A phenylalanine sits on one of the helices of our site, with isoleucines and lysines close by. It belongs to a capsular polysaccharide biosynthesis glycosyl transferase from Clostridioides difficile, possibly a single domain of it. All the structures and binding outcomes here come from computation, not measurement.

Here is the target: MKTVCYLADGSNPHTLKWCSFFKNKGYDIHVISLNGGHMEGIKIYNFGSNVEELKNENISKKTGYLGSIKQIKKLVNEIKPDILHAQYASSYGFIGSLLGYHPYIISVWGTDIYDFPNNGFIQKQIIKHNFRKADYIFSNSRDMAKEANKYTAKHVDVTFFGVDMDRFKPMEVEKEDAFVIGIIKSLEKNME

And here is the starting minibinder, 92 residues long: SDDELQIVVLADDDGEVNIYQGDDDDEDEPKATAPFPEGIDKFLVIINKESDDIYTVSIVFMDENGNQTIVTKKNVPRDDVVDFIKDEFGKQ

Predicted complex (target, then binder):
Amino acid sequence: MKTVCYLADGSNPHTLKWCSFFKNKGYDIHVISLNGGHMEGIKIYNFGSNVEELKNENISKKTGYLGSIKQIKKLVNEIKPDILHAQYASSYGFIGSLLGYHPYIISVWGTDIYDFPNNGFIQKQIIKHNFRKADYIFSNSRDMAKEANKYTAKHVDVTFFGVDMDRFKPMEVEKEDAFVIGIIKSLEKNME
Amino acid sequence: SDDELQIVVLADDDGEVNIYQGDDDDEDEPKATAPFPEGIDKFLVIINKESDDIYTVSIVFMDENGNQTIVTKKNVPRDDVVDFIKDEFGKQ
């Protein structure tokens, strides 16, 4: 049985349509969400507050972001998905970039590539970093793929419906990626 | 605004920590680099502006067990922030 772990907004109707589609094809679907959500027969794990923790002026509460990343990494390693797939190149793409789990896929959606990188220097560097960490990058339109290629030399595949699960195999990756990011005030405004 | 200090600190694929500053002429080149500290799994750099050209810089280091250590320096002039971050990573 193929297992997919999504990093995606579990309350978004488009996310739920995808999850339902692949579940009905017999895939084991897990969703790690920063925005909650519920769908019968789908395991949705809520890790909300990452952005609110970063905005908090109390440094001890900002460190909760690192704790959340550690918990997400532990959860993904317990699920052992065949694919880790982030929906949105910005927030969810960044979380996935910190986990060191492969194969790692990012799908761009719209505002994550048309707007977010233009919000400032920090946001642009984050998108470049996220794409550098992804094994595959997907878009559902040629225009978004062209926009994404402003931030990466990697090929951006155009697909109109999800990823072909039979194309990917579990990777034997023995590297532990050392991760983390510097975060400053202006990033907090645009991480959503 | 344009006077706000913008810094991103990222580990690259080669195990180096790259420090980027937004008002640099070449934004794609790091302003400084540092080695990734031994025994550290993740880090977080927090920069708060206290007044014109004065910042508080905090660095949180998390080891592989999840234990966190916080290093904070107050009254850091704008022009010294990158060097403090670089030096602190080099001490670890």

That phenylalanine is the target's Phe121. The binder's first strand lies along Phe121, Gln125 and His129, while its fourth and fifth strands cover a helical stretch from Ile59 to Lys73. Each mutant is made from, and compared with, the best design so far, which we call the incumbent.

We begin with L5M, F36Y, F43Q and V60K. The modelled interaction gets much weaker, and no reliable pose emerges. In the incumbent, the binder's Phe43 rests on the target's Val180 and Ile181, and its Val60 on Thr63 and Leu66. Polar side chains may suit these spots poorly, but we cannot single out one replacement.

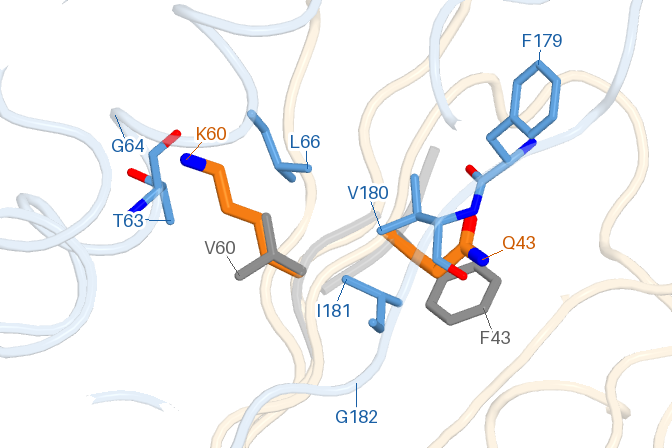
F43Q and V60K laid onto the earlier pose near target Thr63, Leu66, Val180 and Ile181, with old side chains gray, new ones orange and the target blue. Only one of the repeated predictions is pictured each time, with dashes for its possible hydrogen bonds; some don't hold up in repeat predictions, and the text doesn't count them.

Next is L10F alone, and the modelled interaction gets stronger. The binder's Leu10, on the first strand, touched the target's His129 and Ile181; the phenylalanine lies against Gln125, Ile126 and His129. A broad, flat ring plausibly covers this helix face better. This becomes the incumbent.

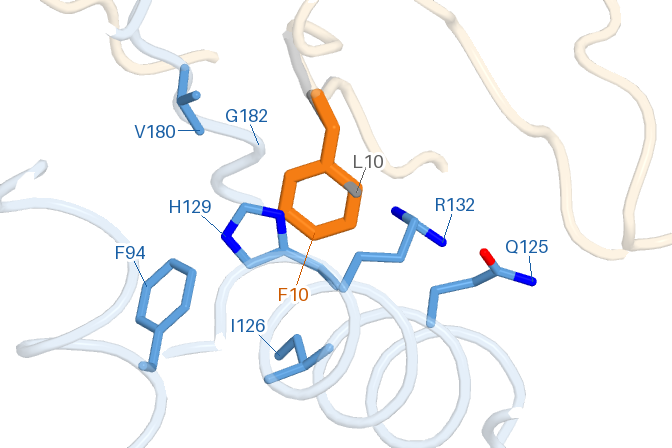
L10F beside target Gln125, Ile126 and His129.

With V9I and F36R, the modelled interaction weakens sharply, leaving no dependable pose. The binder's Val9 had a backbone hydrogen bond with the target's Gly182, and its Phe36 leaned on Phe179. Isoleucine keeps the same backbone, so putting a charge in place of the ring is a suspect, though untested alone.

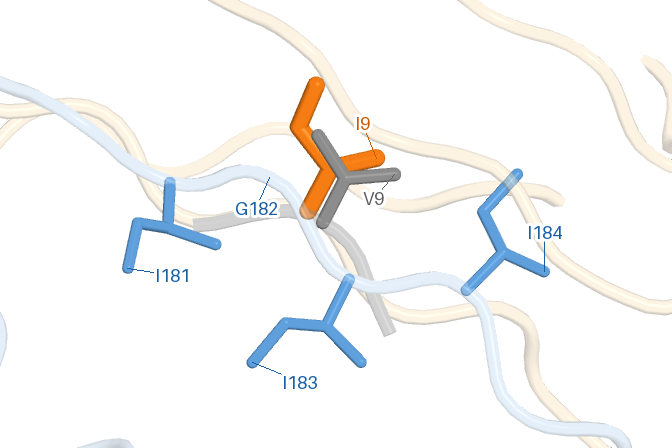
V9I near target Ile181, Gly182 and Ile183.

Q6Y, I7G and E27W together make the modelled interaction much weaker, with no convincing placement. The binder's Gln6 had packed against the target's Phe121 and Ile122. Its loop residue Glu27 also touched Phe121 and formed a salt bridge with Lys124, which tryptophan cannot do. Glycine may also loosen the first strand.

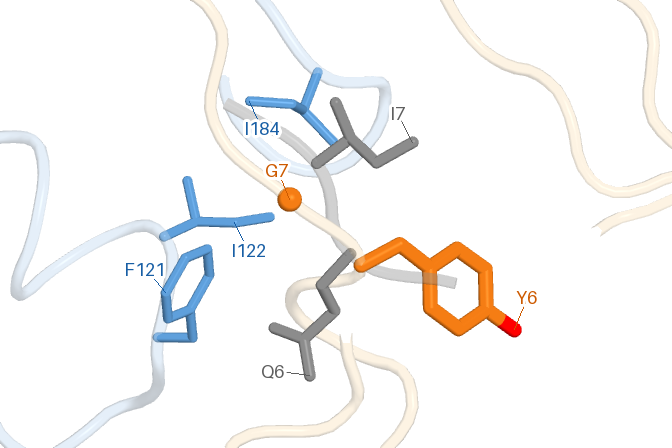
Q6Y and I7G laid onto the earlier pose near target Phe121, Ile122 and Ile184.

Now take D13Y, Q21D, F43A and N65S: the modelled interaction gets weaker. The binder's residue 13 gives up a salt bridge with the target's Lys133 for hydrogen bonds to Glu174 and Asp177. Its Ala43 gains backbone hydrogen bonds with Phe179 and Ile181 but no longer packs on Ile181. Apparently the new bonds do not repay the losses.

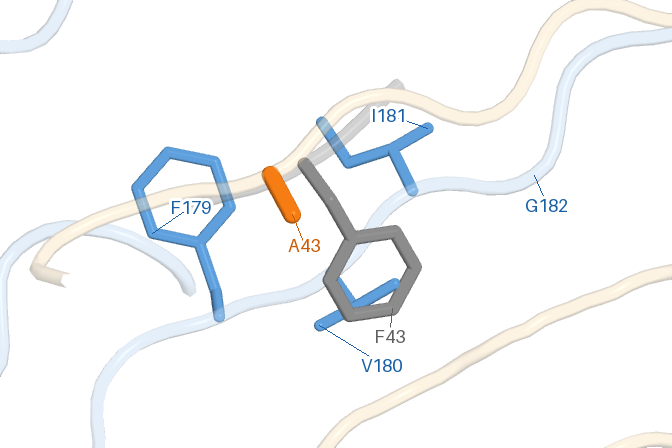
F43A beside target Phe179, Val180 and Ile181.

For E27Y, L44M and N48V, the modelled interaction is far weaker and the pose uncertain. Again the binder loses the acid that paired with the target's Lys124. It also trades Leu44, which sat against Leu66 and Ile183, for a more flexible chain. Either could matter.

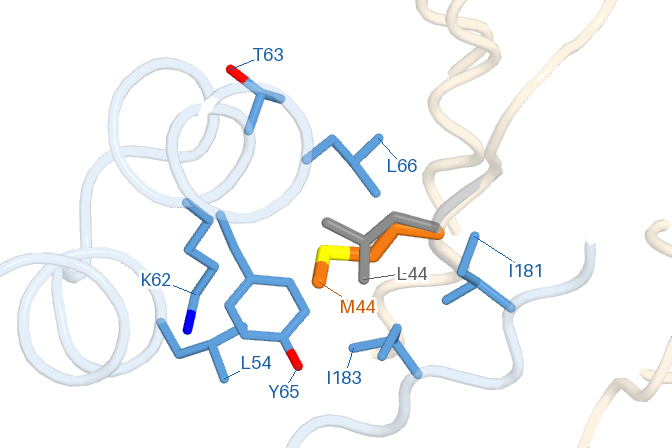
L44M laid onto the earlier pose near target Leu66 and Ile183.

The mutant carrying V8T, L44Y, I47E and Q68S has a much weaker modelled interaction and cannot be placed with confidence. The binder's Val8 had met the target's Phe121, Ile122 and Gln125, and its Gln68 had hydrogen-bonded to Thr63. Serine may fall short of that partner, and tyrosine may crowd Leu66.

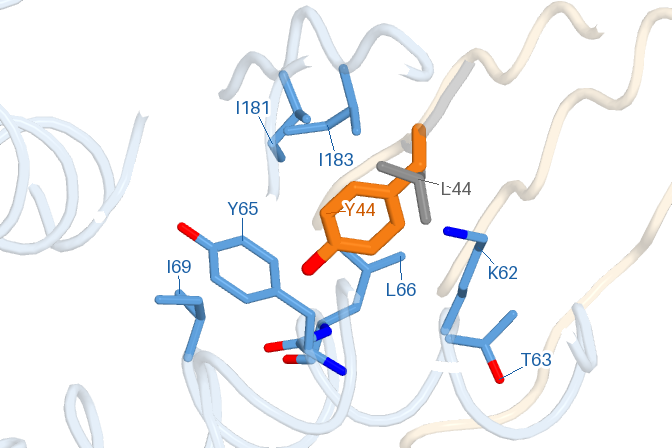
L44Y laid onto the earlier pose near target Leu66 and Ile183.

With V8A, K42L and K91A, the modelled interaction strengthens. The binder's Lys42, on the fourth strand, held its positive charge near the target's Lys73. Leucine removes that charge and packs on Ile69 and Lys70, while the binder's neighbouring Asp41 gains a salt bridge with Lys70. Ala8 keeps only the Gln125 contact, and residue 91 stays clear of the target. Relieved repulsion is a reasonable inference, though not isolated. All three carry forward.

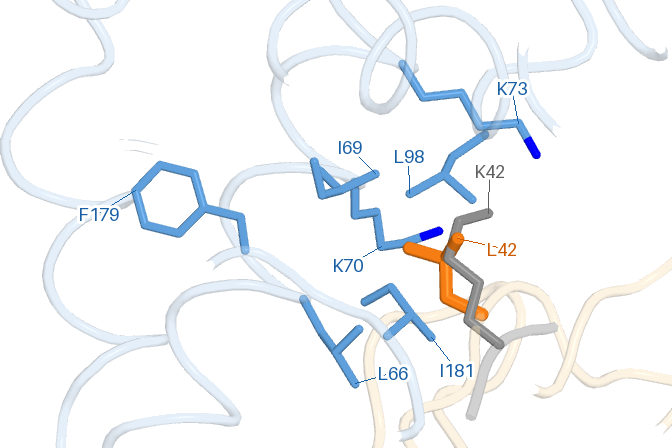
K42L among target Ile69, Lys70 and Lys73.

E4K with L42V weakens the modelled interaction. The binder's Lys4 picks up a contact with the target's Glu188, while Val42 touches Leu66 and Lys70 but loses Ile69. Valine may simply be too short, although the lysine could also contribute.

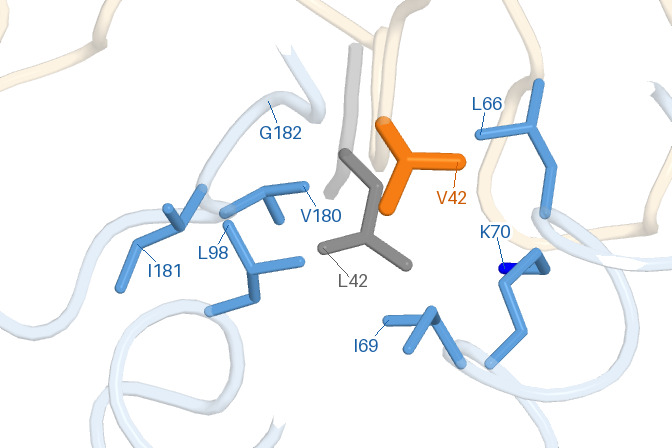
L42V near target Leu66, Ile69 and Lys70.

Q21S and G22A give a stronger modelled interaction. The binder's loop residue Gly22 only grazed the target's Phe121, whereas alanine sets a methyl group against it. Residue 21 remains marginal. The added packing may help, but the pose also shifts, so the cause may be less local. We have a new incumbent.

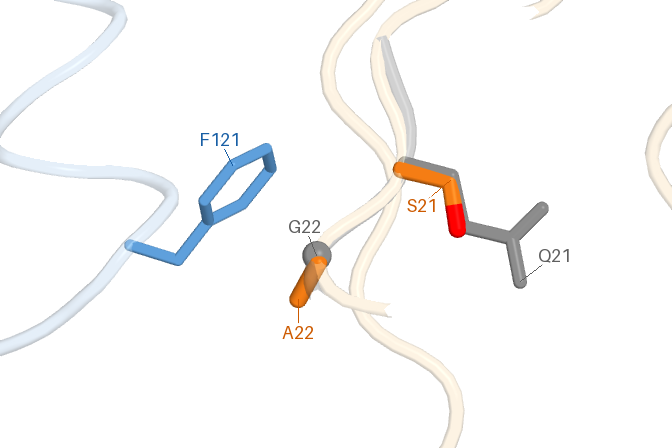
G22A and Q21S beside target Phe121.

After I7V, E16F, F43H and E64D, the modelled interaction gets stronger. The binder's residues 7 and 43 only brush the target before and after, residue 16 has no lasting contact, and residue 64 keeps its backbone hydrogen bond to the target's Lys70. The pose moves, but these contacts do not explain the gain. All four are kept.

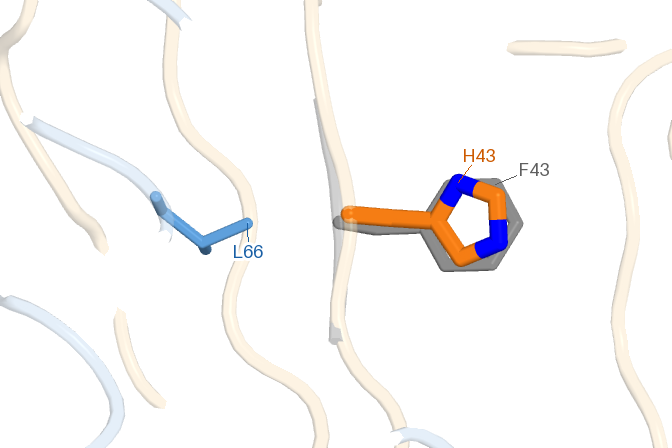
F43H near target Leu66.

D28W by itself makes the modelled interaction much weaker, and no trustworthy pose remains. The binder's Asp28, in a loop, formed a salt bridge with the target's Lys128. Tryptophan removes the charge and adds considerable bulk; either change, or both, could account for the result.

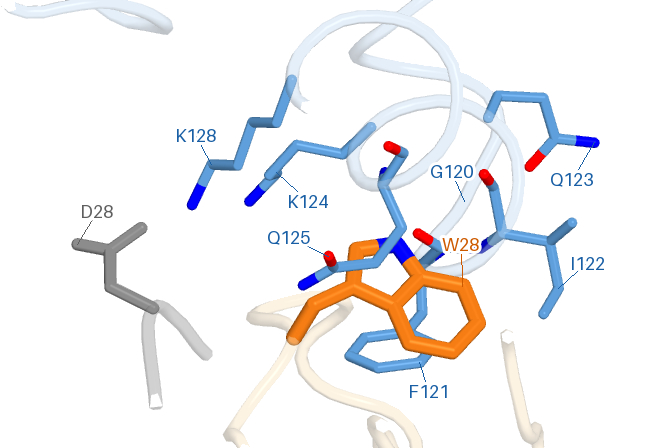
D28W laid onto the earlier pose near target Lys124, Gln125 and Lys128.

Combine F10W, S21E and D41N, and the modelled interaction weakens greatly. The binder's Trp10 keeps the phenylalanine's partners and also reaches the target's Phe94, Ile181 and Gly182. But the pose shifts, and neutral Asn41 loses the salt bridges that aspartate made with Lys70 and Lys73. More contact around one residue does not guarantee a better interface.

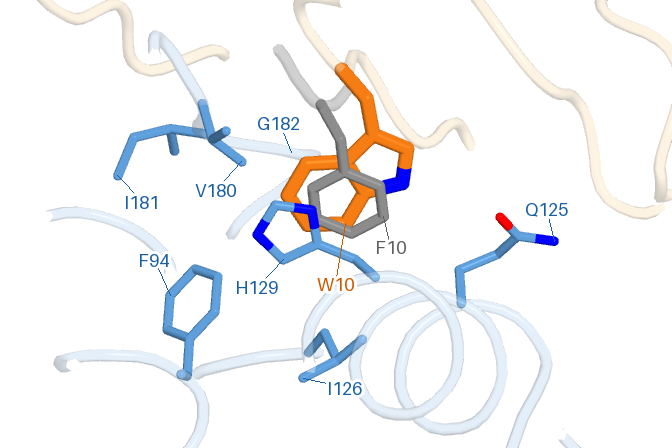
F10W among target Phe94, Gln125, Ile126, His129 and Ile181.

A8E and F10H leave the modelled interaction far weaker, without a credible pose. The binder's Ala8 sat against the target's Gln125, and its Phe10 against Gln125, Ile126 and His129. A charge and a more polar ring probably fit this closely packed face poorly.

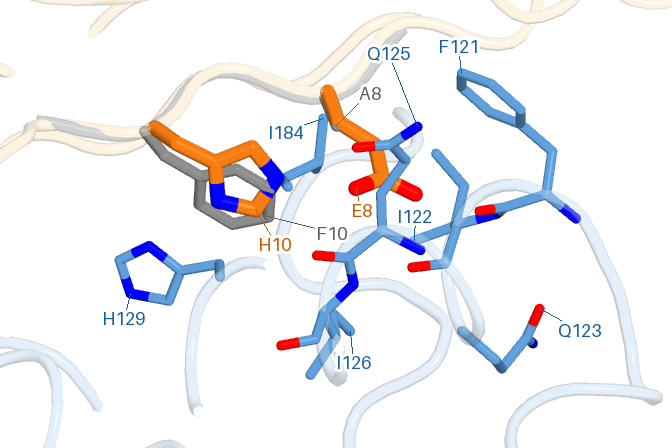
F10H and A8E laid onto the earlier pose near target Gln125, Ile126 and His129.

Under Q6P, A11N and N65D, the modelled interaction becomes much weaker. The binder's Pro6 hardly reaches the target's Phe121 and loses Ile122, both of which glutamine covered. Asn11 keeps the backbone bond to Lys133 and adds contacts with Phe179, and the pose shifts. Lost packing or proline's rigid backbone may outweigh those additions.

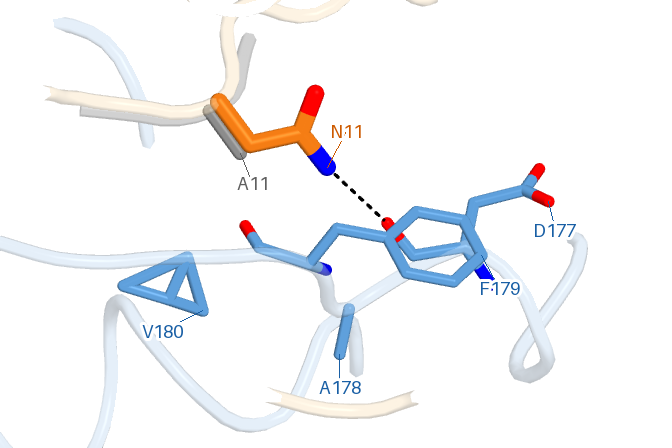
A11N beside target Phe179.

With I46H, the modelled interaction is essentially unchanged. The binder's Ile46 packed on the target's Ile59 and Lys62, and histidine retains only Ile59, suggesting some tolerance at this spot. The incumbent stays.

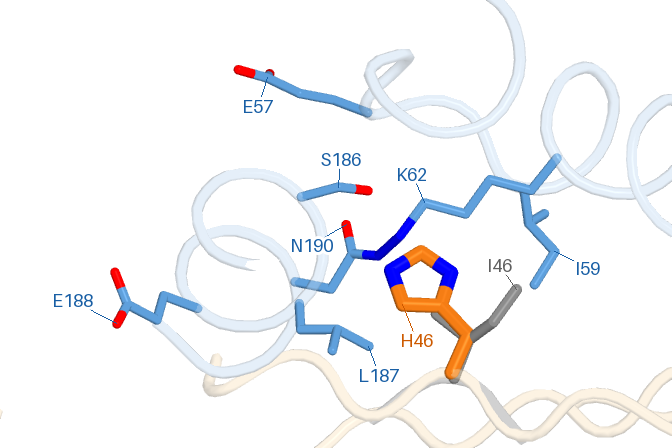
I46H near target Ile59 and Lys62.

The best design, then, carries I7V, V8A, L10F, E16F, Q21S, G22A, K42L, F43H, E64D and K91A. Its modelled interaction is much stronger than at the start, and its interface is confidently predicted.

Here is its sequence: SDDELQVAVFADDDGFVNIYSADDDDEDEPKATAPFPEGIDLHLVIINKESDDIYTVSIVFMDDNGNQTIVTKKNVPRDDVVDFIKDEFGAQ

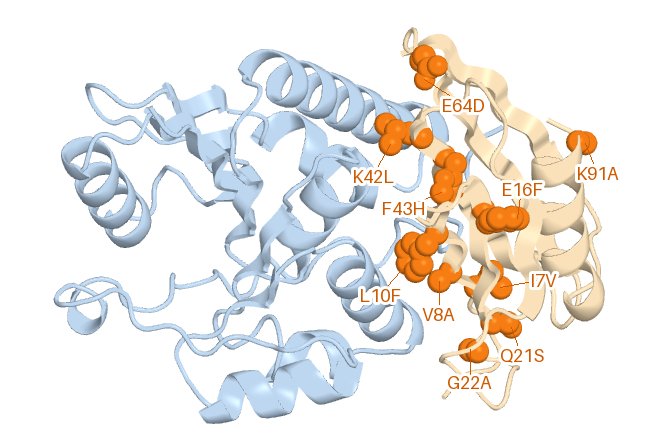
The final complex, with the target pale blue, the binder pale orange and side chains that differ from the start as orange spheres.

So what does this target want? The predictions favor nonpolar packing bordered by acids. On one side, that means phenylalanine at binder position 10 against the target's Gln125, Ile126 and His129, with a small Ala8 beside it and Gln6 and Ala22 against Phe121. On the other, the binder's Leu42, Leu44, Val60 and Met62 gather around the target's Leu66, while position 46 accepts isoleucine or histidine.

The binder's Asp13, Glu27, Asp28 and Asp41 answer the target's lysines: Lys133, Lys124, Lys128 and the Lys70 and Lys73 pair, respectively. The predictions argue against trading those acids for neutral or aromatic residues, placing a positive charge at binder position 42, or putting polar groups at positions 8, 10 and 60. Phenylalanine at 10 and the avoidance of tryptophan at 28 are the best supported of these preferences, since the others rest on contacts or on replacements made together.